# Mutating a minibinder against a PhnB-like protein

The target is a PhnB-like domain-containing protein from Bacteroidota.

Target sequence: MTTTNIYLSFNGNCEEAFLFYKSVFGGEFNYLGYYRDMPSKEPLPAHIAAKVMHVGLPIGGETMLMGDDASPFFGGKQVITGTNVSIMITPDSEAEARRIFENLSAGGTIQQSLAVQFWGDLFGSFTDKFGIQWKIAFPMK

Starting minibinder: SQSFAERLVDFISDPDGRAKMVRFLARMFAAMGVVPGITDAVYDAIDAALRDLIDEFRRNQGPGAERFTVFDFRQFVQPRVVRALRNQ

Structure prediction before any mutation:
């Protein structure tokens, strides 16, 4: 069966970002691995060794947030954030929608404040403090 | 002196180093959901993919060798592991 997950790349602050996401969504990392964890004969330079090679955070249902640090040391390019992709979250309740919006948008930029729309859905959108774009929607009865 | 890719390839060219890398990648791929679990078939598939990586790196050691580095293990190794398991 085909599955889908969300893979986020960072310029060195992946661990900080995923600790933040864990504080908002709860749960535990299913994996957190650093470049220093990769077998080698000689240690990597400390600033590279401490970066995230892979992390996974289950956030509900079958979907996982995944991420890494894109390392110029390994030939990667600096990550550039765009405006054309957003992660849509539909929380289990109105209370969770409001809590997630408030906490996840903290320190970021709100594009559309969380509010009930004329068709009855609660909706809001923002860019978080790490440059990831989110949309929160909850169908009000 | 040596690039990271050269050090990596030298490390996995040694059978003991490659075995350590096989175990490491098996754990990571299982956590990512790329493989259903850690089995002998998974170990063999990763070992074979790492041997292919060594061969590819050494074949391309000319002036452009840096662009054939293995900075993205998943892009080189992962599809080969998936294909090998499908053919089991």
């Amino acid at each position: 069966m085909t599955t889908t997950n969300i893979y986020l790349s960072f310029n060195g602050n992946c661990e900080e970002a995923f600790l933040f996401y864990k504080s908002v969504f709860g749960g535990e990392f299913n994996y957190l691995g650093y470049y220093r964890d990769m077998p080698s004969k000689e240690p990597l330079p400390a600033h590279i060794a401490a970066k995230v090679m892979h992390v996974g955070l289950p956030i509900g249902g079958e979907t996982m947030l995944m991420g890494d640090d894109a390392s110029p040391f390994f030939g990667g390019k600096q990550v550039i954030t765009g405006t054309n992709v957003s992660i849509m979250i539909t929380p289990d309740s109105e209370a969770e929608a409001r809590r997630i919006f408030e906490n996840l948008s903290a320190g970021g930029t709100i594009q559309q404040s969380l509010a009930v729309q004329f068709w009855g859905d609660l909706f809001g959108s923002f860019t978080d403090k790490f440059g990831i774009q989110w949309k929160i929607a909850f169908p009000m009865k | 002196s040596q690039s990271f890719a050269e050090r990596l390839v030298d490390f996995i060219s040694d059978p003991d180093g490659r075995a350590k890398m096989v175990r490491f990648l098996a754990r990571m791929f299982a956590a990512m959901g790329v493989v259903p679990g850690i089995t002998d078939a998974v170990y063999d598939a990763i070992d074979a993919a790492l041997r292919d990586l060594i061969d590819e790196f050494r074949r391309n050691q000319g002036p452009g060798a840096e662009r054939f580095t293995v900075f993205d293990f998943r892009q080189f190794v992962q599809p080969r592991v998936v294909r090998a398991l499908r053919n089991q």

All structures and binding effects here are computed rather than measured, and may be mistaken.

## Round 1: Arg7Glu + Phe71Arg

Suppose Arg7Glu + Phe71Arg is introduced into the binder. What happens to binding?

Result: Probably little change, by the prediction. Binder position 7 only grazes target Glu42 with either charge. Arg71 gives up the phenylalanine's packing against target Gly75 and merely brushes that loop, suggesting that the old contact contributes little. The starting design remains the running best.

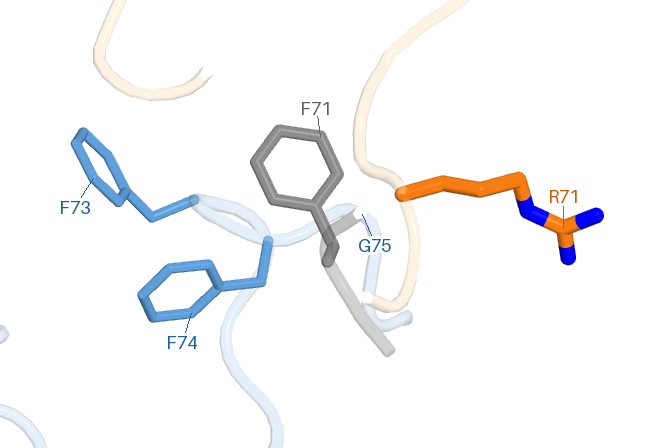
Phe71Arg beside target Phe73, Phe74 and Gly75, with the old side chain gray, the new one orange and target residues blue. These views use one predicted model apiece and draw its polar contacts as dashes; the text goes by what most predictions agree on, which may be fewer bonds.

## Round 2: Phe24Ile

Is binding impaired by Phe24Ile?

Result: Yes, severely, in the prediction. Phe24, on the binder's second helix, lies against target Asp37, Met38, Pro39 and Met53. With isoleucine, no reliable bound arrangement emerges. A shorter, branched side chain probably cannot cover this patch as the flat ring does.

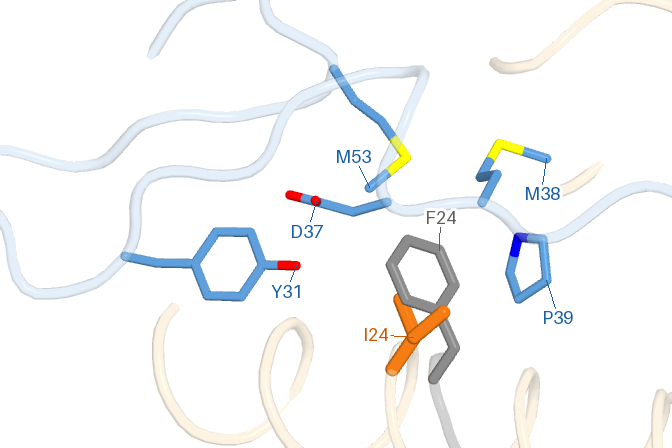
Phe24Ile with target Asp37, Met38, Pro39 and Met53.

## Round 3: Phe4Leu + Phe11Tyr + Met21Tyr

Does Phe4Leu + Phe11Tyr + Met21Tyr increase binding, decrease it or leave it unchanged?

Result: Predicted binding decreases. In the binder's first helix, Phe4 reaches target Met38, Leu44, Phe73 and Phe74, whereas Leu4 keeps only Phe73. Both tyrosines retain their predecessors' partners, but the binder shifts, separating its Met28 from target His54 and its Phe73 from target Met38. Thinner hydrophobic packing is a plausible cause, though no single mutation can be blamed.

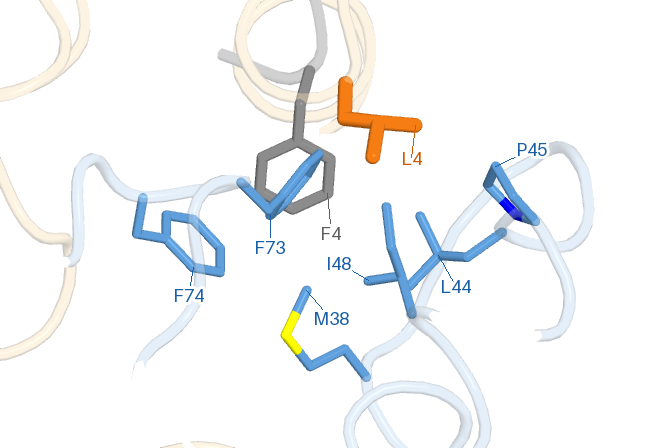
Phe4Leu with target Met38, Leu44, Phe73 and Phe74.

## Round 4: Arg27Lys

What does Arg27Lys do to affinity for the target?

Result: It leaves predicted affinity about the same. Both positively charged side chains just skim target Tyr31 from the second helix. Binder Phe73 loses its contact with target Met38, apparently at little cost.

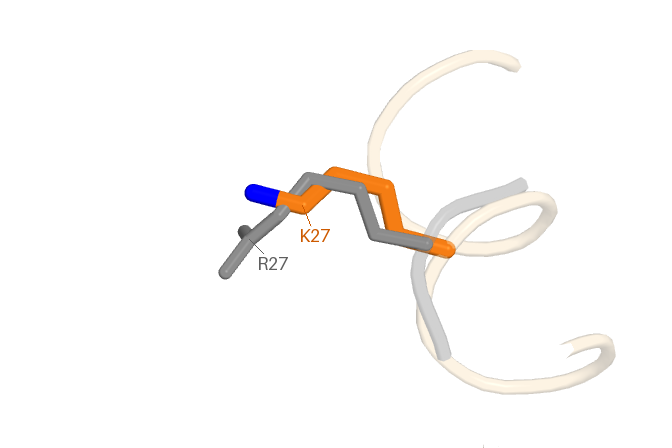
Arg27Lys, with no target residue near enough to draw.

## Round 5: Phe24Arg

What is the verdict on Phe24Arg: tighter, looser or the same?

Result: Far looser, as modelled. As with isoleucine, the complex cannot be placed with confidence. Arginine has reach, but its charged tip probably suits the greasy surface of target Met38, Pro39 and Met53 poorly, even with Asp37 nearby.

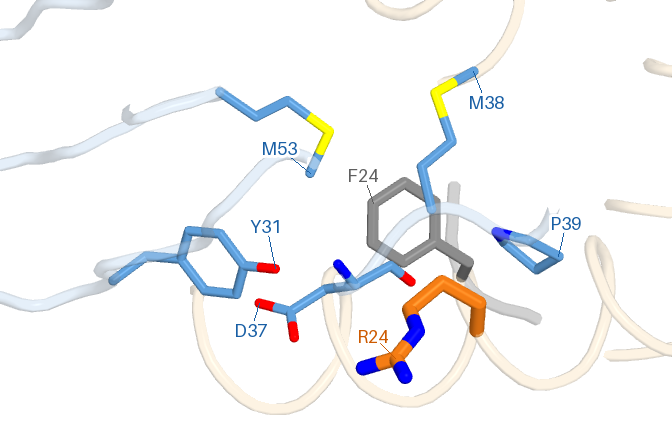
Phe24Arg with target Asp37, Met38, Pro39 and Met53.

## Round 6: Phe4Leu + Arg27Tyr + Phe71Met

Compared with the running best, does Phe4Leu + Arg27Tyr + Phe71Met improve binding?

Result: No, predicted binding declines. Tyr27 gains packing against target Tyr31, but Met71 loses it at target Gly75, and both Leu4 and binder Phe73 let go of target Met38. Both weakened designs containing Phe4Leu point toward a preference for the larger ring, although neither isolates it.

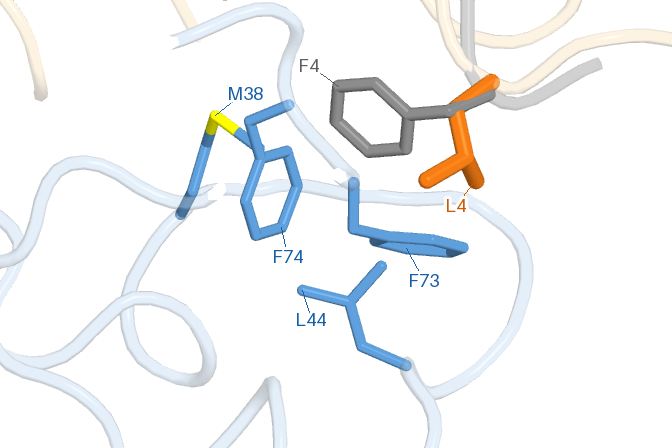
Phe4Leu with target Met38, Leu44, Phe73 and Phe74.

## Round 7: Met28Gln

Suppose the binder carries Met28Gln. How does binding respond?

Result: It is expected to change little. Met28, in the second helix, rests on target Tyr31, Met53 and His54. Glutamine keeps only Tyr31, adding a hydrogen bond to it. The binder shifts, and its losses include Ala31's backbone hydrogen bond to target Asn30 and Arg74's salt bridge to target Asp68. New contacts, including a hydrogen bond from binder Arg7 to the backbone of target Phe73, may compensate.

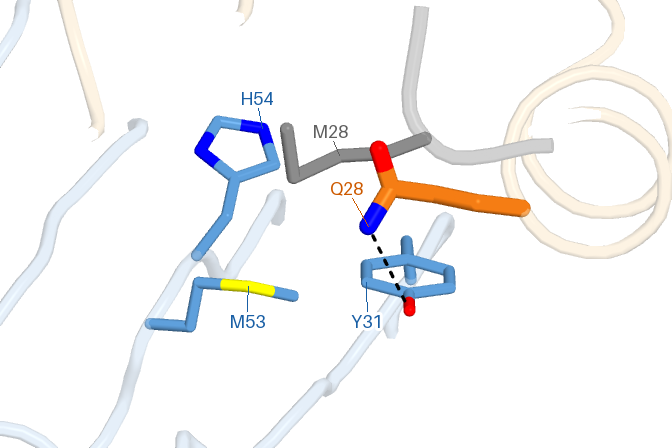
Met28Gln with target Tyr31, Met53 and His54.

## Round 8: Phe11Tyr

Does Phe11Tyr impair binding?

Result: No, predicted binding is preserved. Either ring reaches from the first helix to the target's Pro39, Ser40 and Lys41 loop. The hydroxyl seems harmless, making this mutation a less likely culprit in round 3.

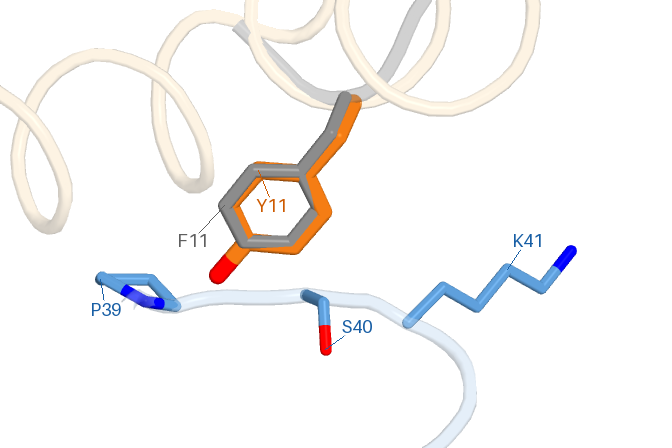
Phe11Tyr with target Pro39, Ser40 and Lys41.

## Round 9: Phe11Lys

Is binding increased, decreased or unchanged by Phe11Lys?

Result: Sharply decreased, according to the prediction. No dependable docking remains. Lysine removes the broad nonpolar face that covers target Pro39 and could put positive charge near target Lys41; either might explain the loss.

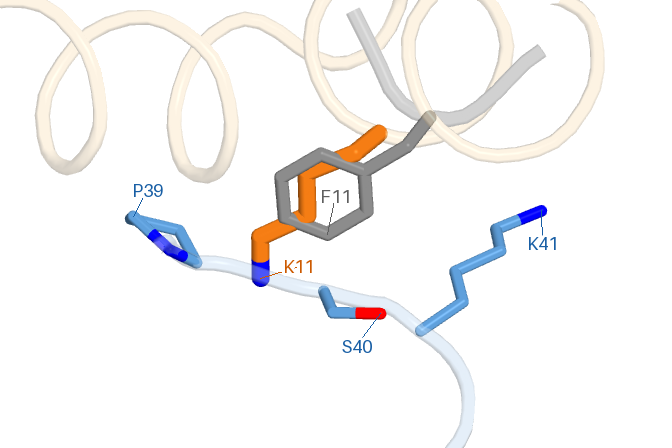
Phe11Lys with target Pro39, Ser40 and Lys41.

## Round 10: Met32Trp

How does Met32Trp affect affinity?

Result: Computed affinity stays about level. Binder Met32 rests only on target His54, while tryptophan also spreads over Tyr31, Val55, Gly56, Met64 and Met66. However, the binder shifts: its Met28 leaves target Met53 and His54, and its Ala31 loses the hydrogen bond to target Asn30. The gains and losses appear to cancel.

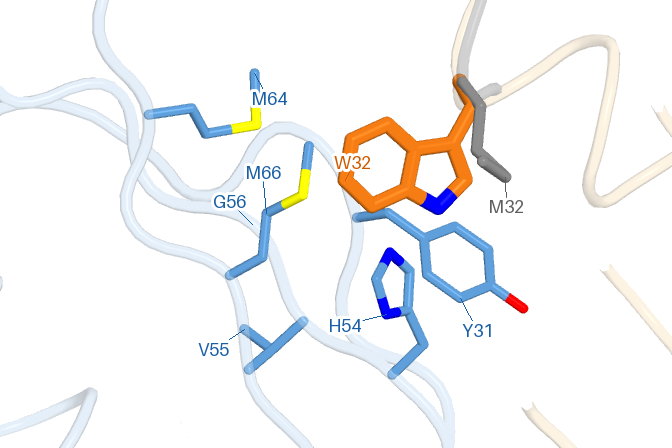
Met32Trp with target Tyr31, His54, Met64 and Met66, the old binder overlaid on the new pose.

## Round 11: Val70His

Is binding tighter, looser or the same with Val70His?

Result: Tighter, as predicted. Val70, in the binder's fourth helix, has no consistent partner. Histidine hydrogen-bonds to the backbone of target Pro72, which valine's hydrocarbon side chain cannot do, and this polar anchor plausibly explains the gain. Val70His is carried forward in the new running best.

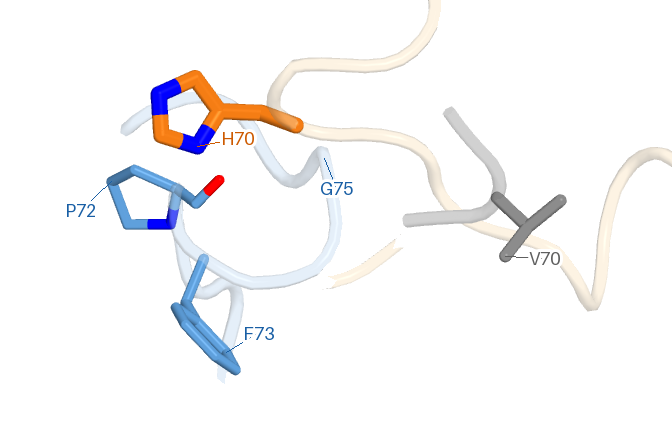
Val70His with target Pro72, Phe73 and Gly75, the old binder overlaid on the new pose.

## Round 12: Phe11Leu

Does the Phe11Leu version bind better than the running best?

Result: No, modelled binding weakens. Leucine keeps target Pro39 and Ser40 but loses Lys41, which instead forms a backbone hydrogen bond with binder Asp10. In this setting the smaller side chain seems to cover the loop less well.

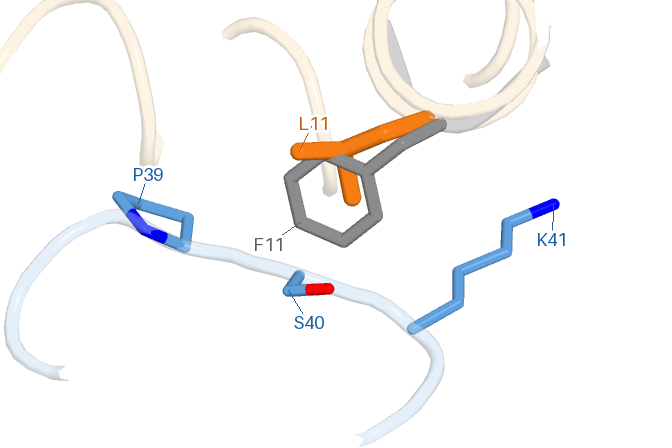
Phe11Leu with target Pro39, Ser40 and Lys41.

## Round 13: Arg7Lys + Phe71Leu + Phe73Leu

Suppose Arg7Lys + Phe71Leu + Phe73Leu is introduced. What becomes of binding?

Result: Little change is predicted. Lys7 replaces a hydrogen bond to the backbone of target Glu42 with a salt bridge to that residue. Binder position 71 stays marginal, and Leu73 surrenders packing on target Met38 and Met53. The salt bridge and a new contact between binder Asp72 and target Phe74 may offset that loss.

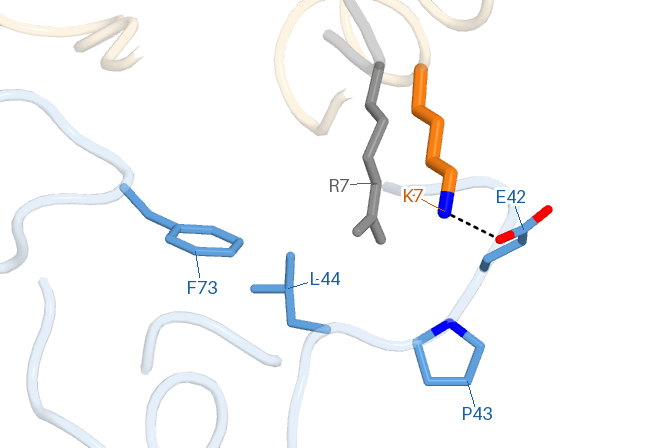
Arg7Lys with target Glu42, Pro43, Leu44 and Phe73.

## Round 14: Arg27Ile + Met32Phe

Is binding harmed by Arg27Ile + Met32Phe?

Result: Yes, the predicted drop is large. Ile27 loses a faint contact with target Tyr31. Phe32 keeps target His54, but binder Met28 no longer reaches it. These modest changes do not explain so steep a fall, especially as the bulkier Trp32 is tolerated in round 10.

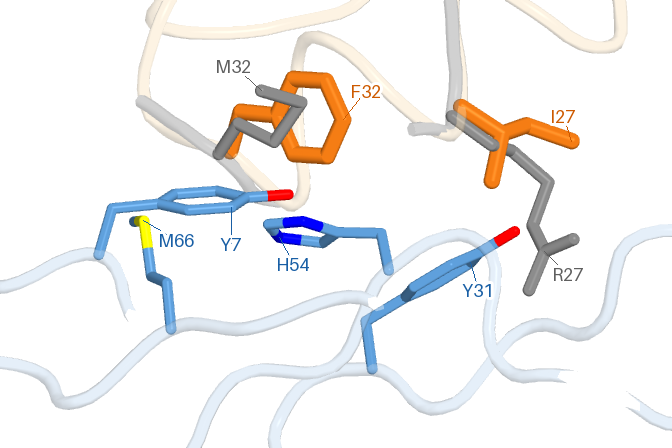
Arg27Ile + Met32Phe with target Tyr7, Tyr31, His54 and Met66.

## Round 15: Phe11Leu + Thr69Ser + Phe71Asn

How should Phe11Leu + Thr69Ser + Phe71Asn be classed: increased, decreased or unchanged binding?

Result: Increased, in the prediction. Phe71 only brushes the target's Phe74 and Gly75, whereas asparagine's amide hydrogen-bonds to the strand residues Tyr7 and Asp68. Ser69, in the loop before the binder's fourth helix, gains contact with target Gly75. Leu11 now reaches target Pro39, Ser40 and Lys41, while binder Met21 leaves target Met38.

Because Phe11Leu alone is unfavorable, the gain probably involves the other two mutations, whose shares cannot be separated. All three enter the running best.

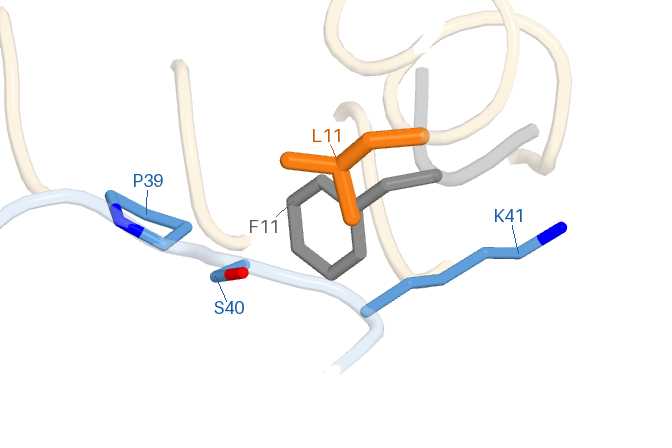
Phe11Leu with target Pro39, Ser40 and Lys41.

## Round 16: Phe4Glu + Phe24Trp

What does Phe4Glu + Phe24Trp do to affinity?

Result: It greatly lowers predicted affinity, leaving no trustworthy model of the complex. Glu4 puts a charge where phenylalanine lies against target Met38 and Phe74, and Trp24 may be too bulky for the patch around target Pro39 and Met53. Either or both could be responsible.

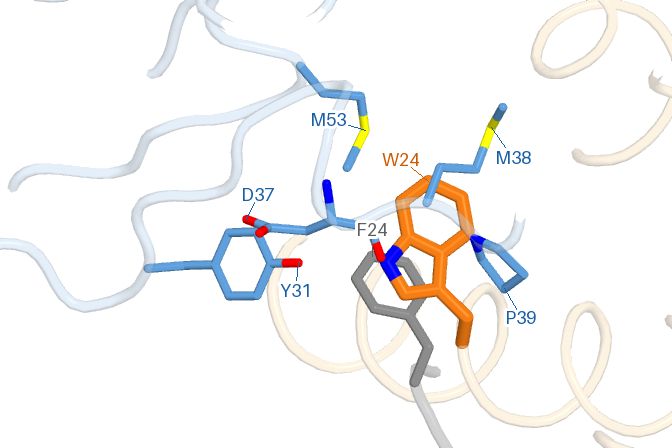
Phe24Trp with target Asp37, Met38, Pro39 and Met53.

## Round 17: Tyr43Asp

Tighter, looser or the same: where does Tyr43Asp fall?

Result: About the same, as computed. Neither side chain makes lasting contact with the target from the binder's third helix. Binder Arg74 slips off target His54 with no evident penalty.

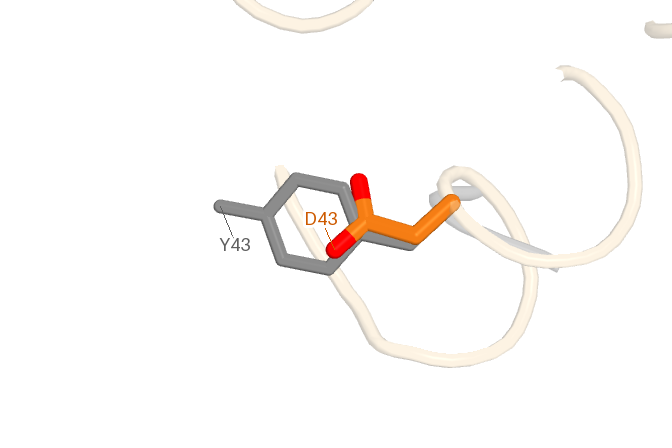
Tyr43Asp, with no target residue near enough to draw.

## Round 18: Phe68Pro + Arg74Phe

Against the running best, does Phe68Pro + Arg74Phe improve binding?

Result: Yes, predicted binding improves. Binder position 74 trades contact with target His54 for packing on target Met38 and Met53, whose flexible, nonpolar side chains suit an aromatic ring. Binder Met21 also regains Met38. Pro68 gives up a glancing contact with target Phe74 and Gly75, but might stiffen the binder's loop. Neither mutation is tested alone, and both join the running best.

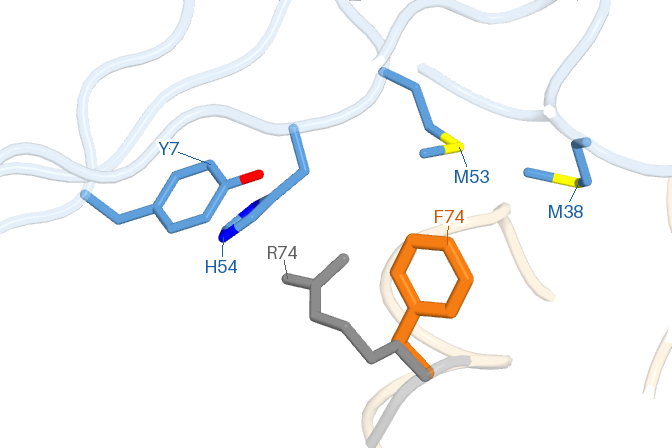
Arg74Phe with target Tyr7, Met38, Met53 and His54.

## Round 19: His70Phe

Suppose His70Phe is made in the binder. What happens to binding?

Result: It is predicted to weaken greatly. In the running best, His70 now hydrogen-bonds to target Tyr35, Asp68 and the backbone of Met53. Phenylalanine still packs against Tyr35 and Met53 and keeps a main-chain hydrogen bond to target Phe74, but lacks the ring nitrogens for the other bonds. Binder Asn71 also loses its bonds to target Tyr7 and Asp68, and binder Phe74 leaves target Met38. Histidine thus appears to hold a wider network together.

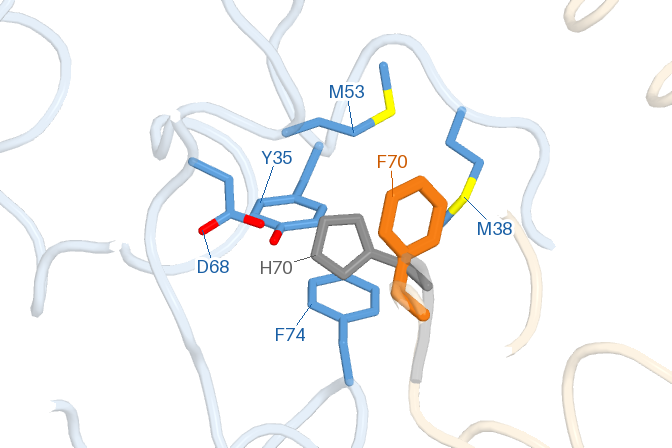
His70Phe with target Tyr35, Met38, Met53, Asp68 and Phe74.

## The overall best design

The best design comes from round 18 and carries Phe11Leu + Phe68Pro + Thr69Ser + Val70His + Phe71Asn + Arg74Phe. It is predicted to bind far better than the start, with a confidently modelled interface.

Final sequence: SQSFAERLVDLISDPDGRAKMVRFLARMFAAMGVVPGITDAVYDAIDAALRDLIDEFRRNQGPGAERPSHNDFFQFVQPRVVRALRNQ

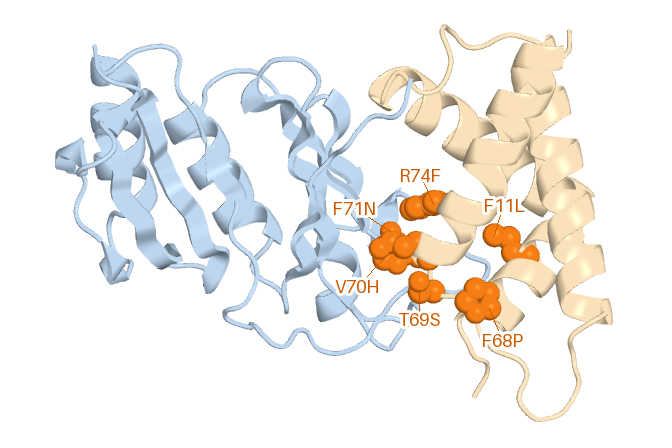
The final complex, with the target pale blue, the binder pale orange and side chains that differ from the start as orange spheres.

## What this target wants from a binder

The predictions favor hydrophobic cover around target Met38, Pro39 and Met53, supplied by binder Phe4, Met21, Phe24, Met28 and Phe74. Position 24 looks especially demanding, as every design replacing its phenylalanine fares far worse. Binder position 11 favors nonpolar bulk against the target's Pro39 loop: phenylalanine or tyrosine serves, and leucine does in combination with Ser69 and Asn71.

Beside that patch, the predictions favor hydrogen-bonding side chains: binder His70 for target Tyr35, Asp68 and the Met53 backbone, and binder Asn71 for target Tyr7 and Asp68.

They argue against positive charge at binder positions 11 and 24, a purely nonpolar ring at 70, the Arg27Ile + Met32Phe pair and, less certainly, replacing Phe4. Extra contact alone, as with Trp32, brings no predicted gain when existing contacts are displaced.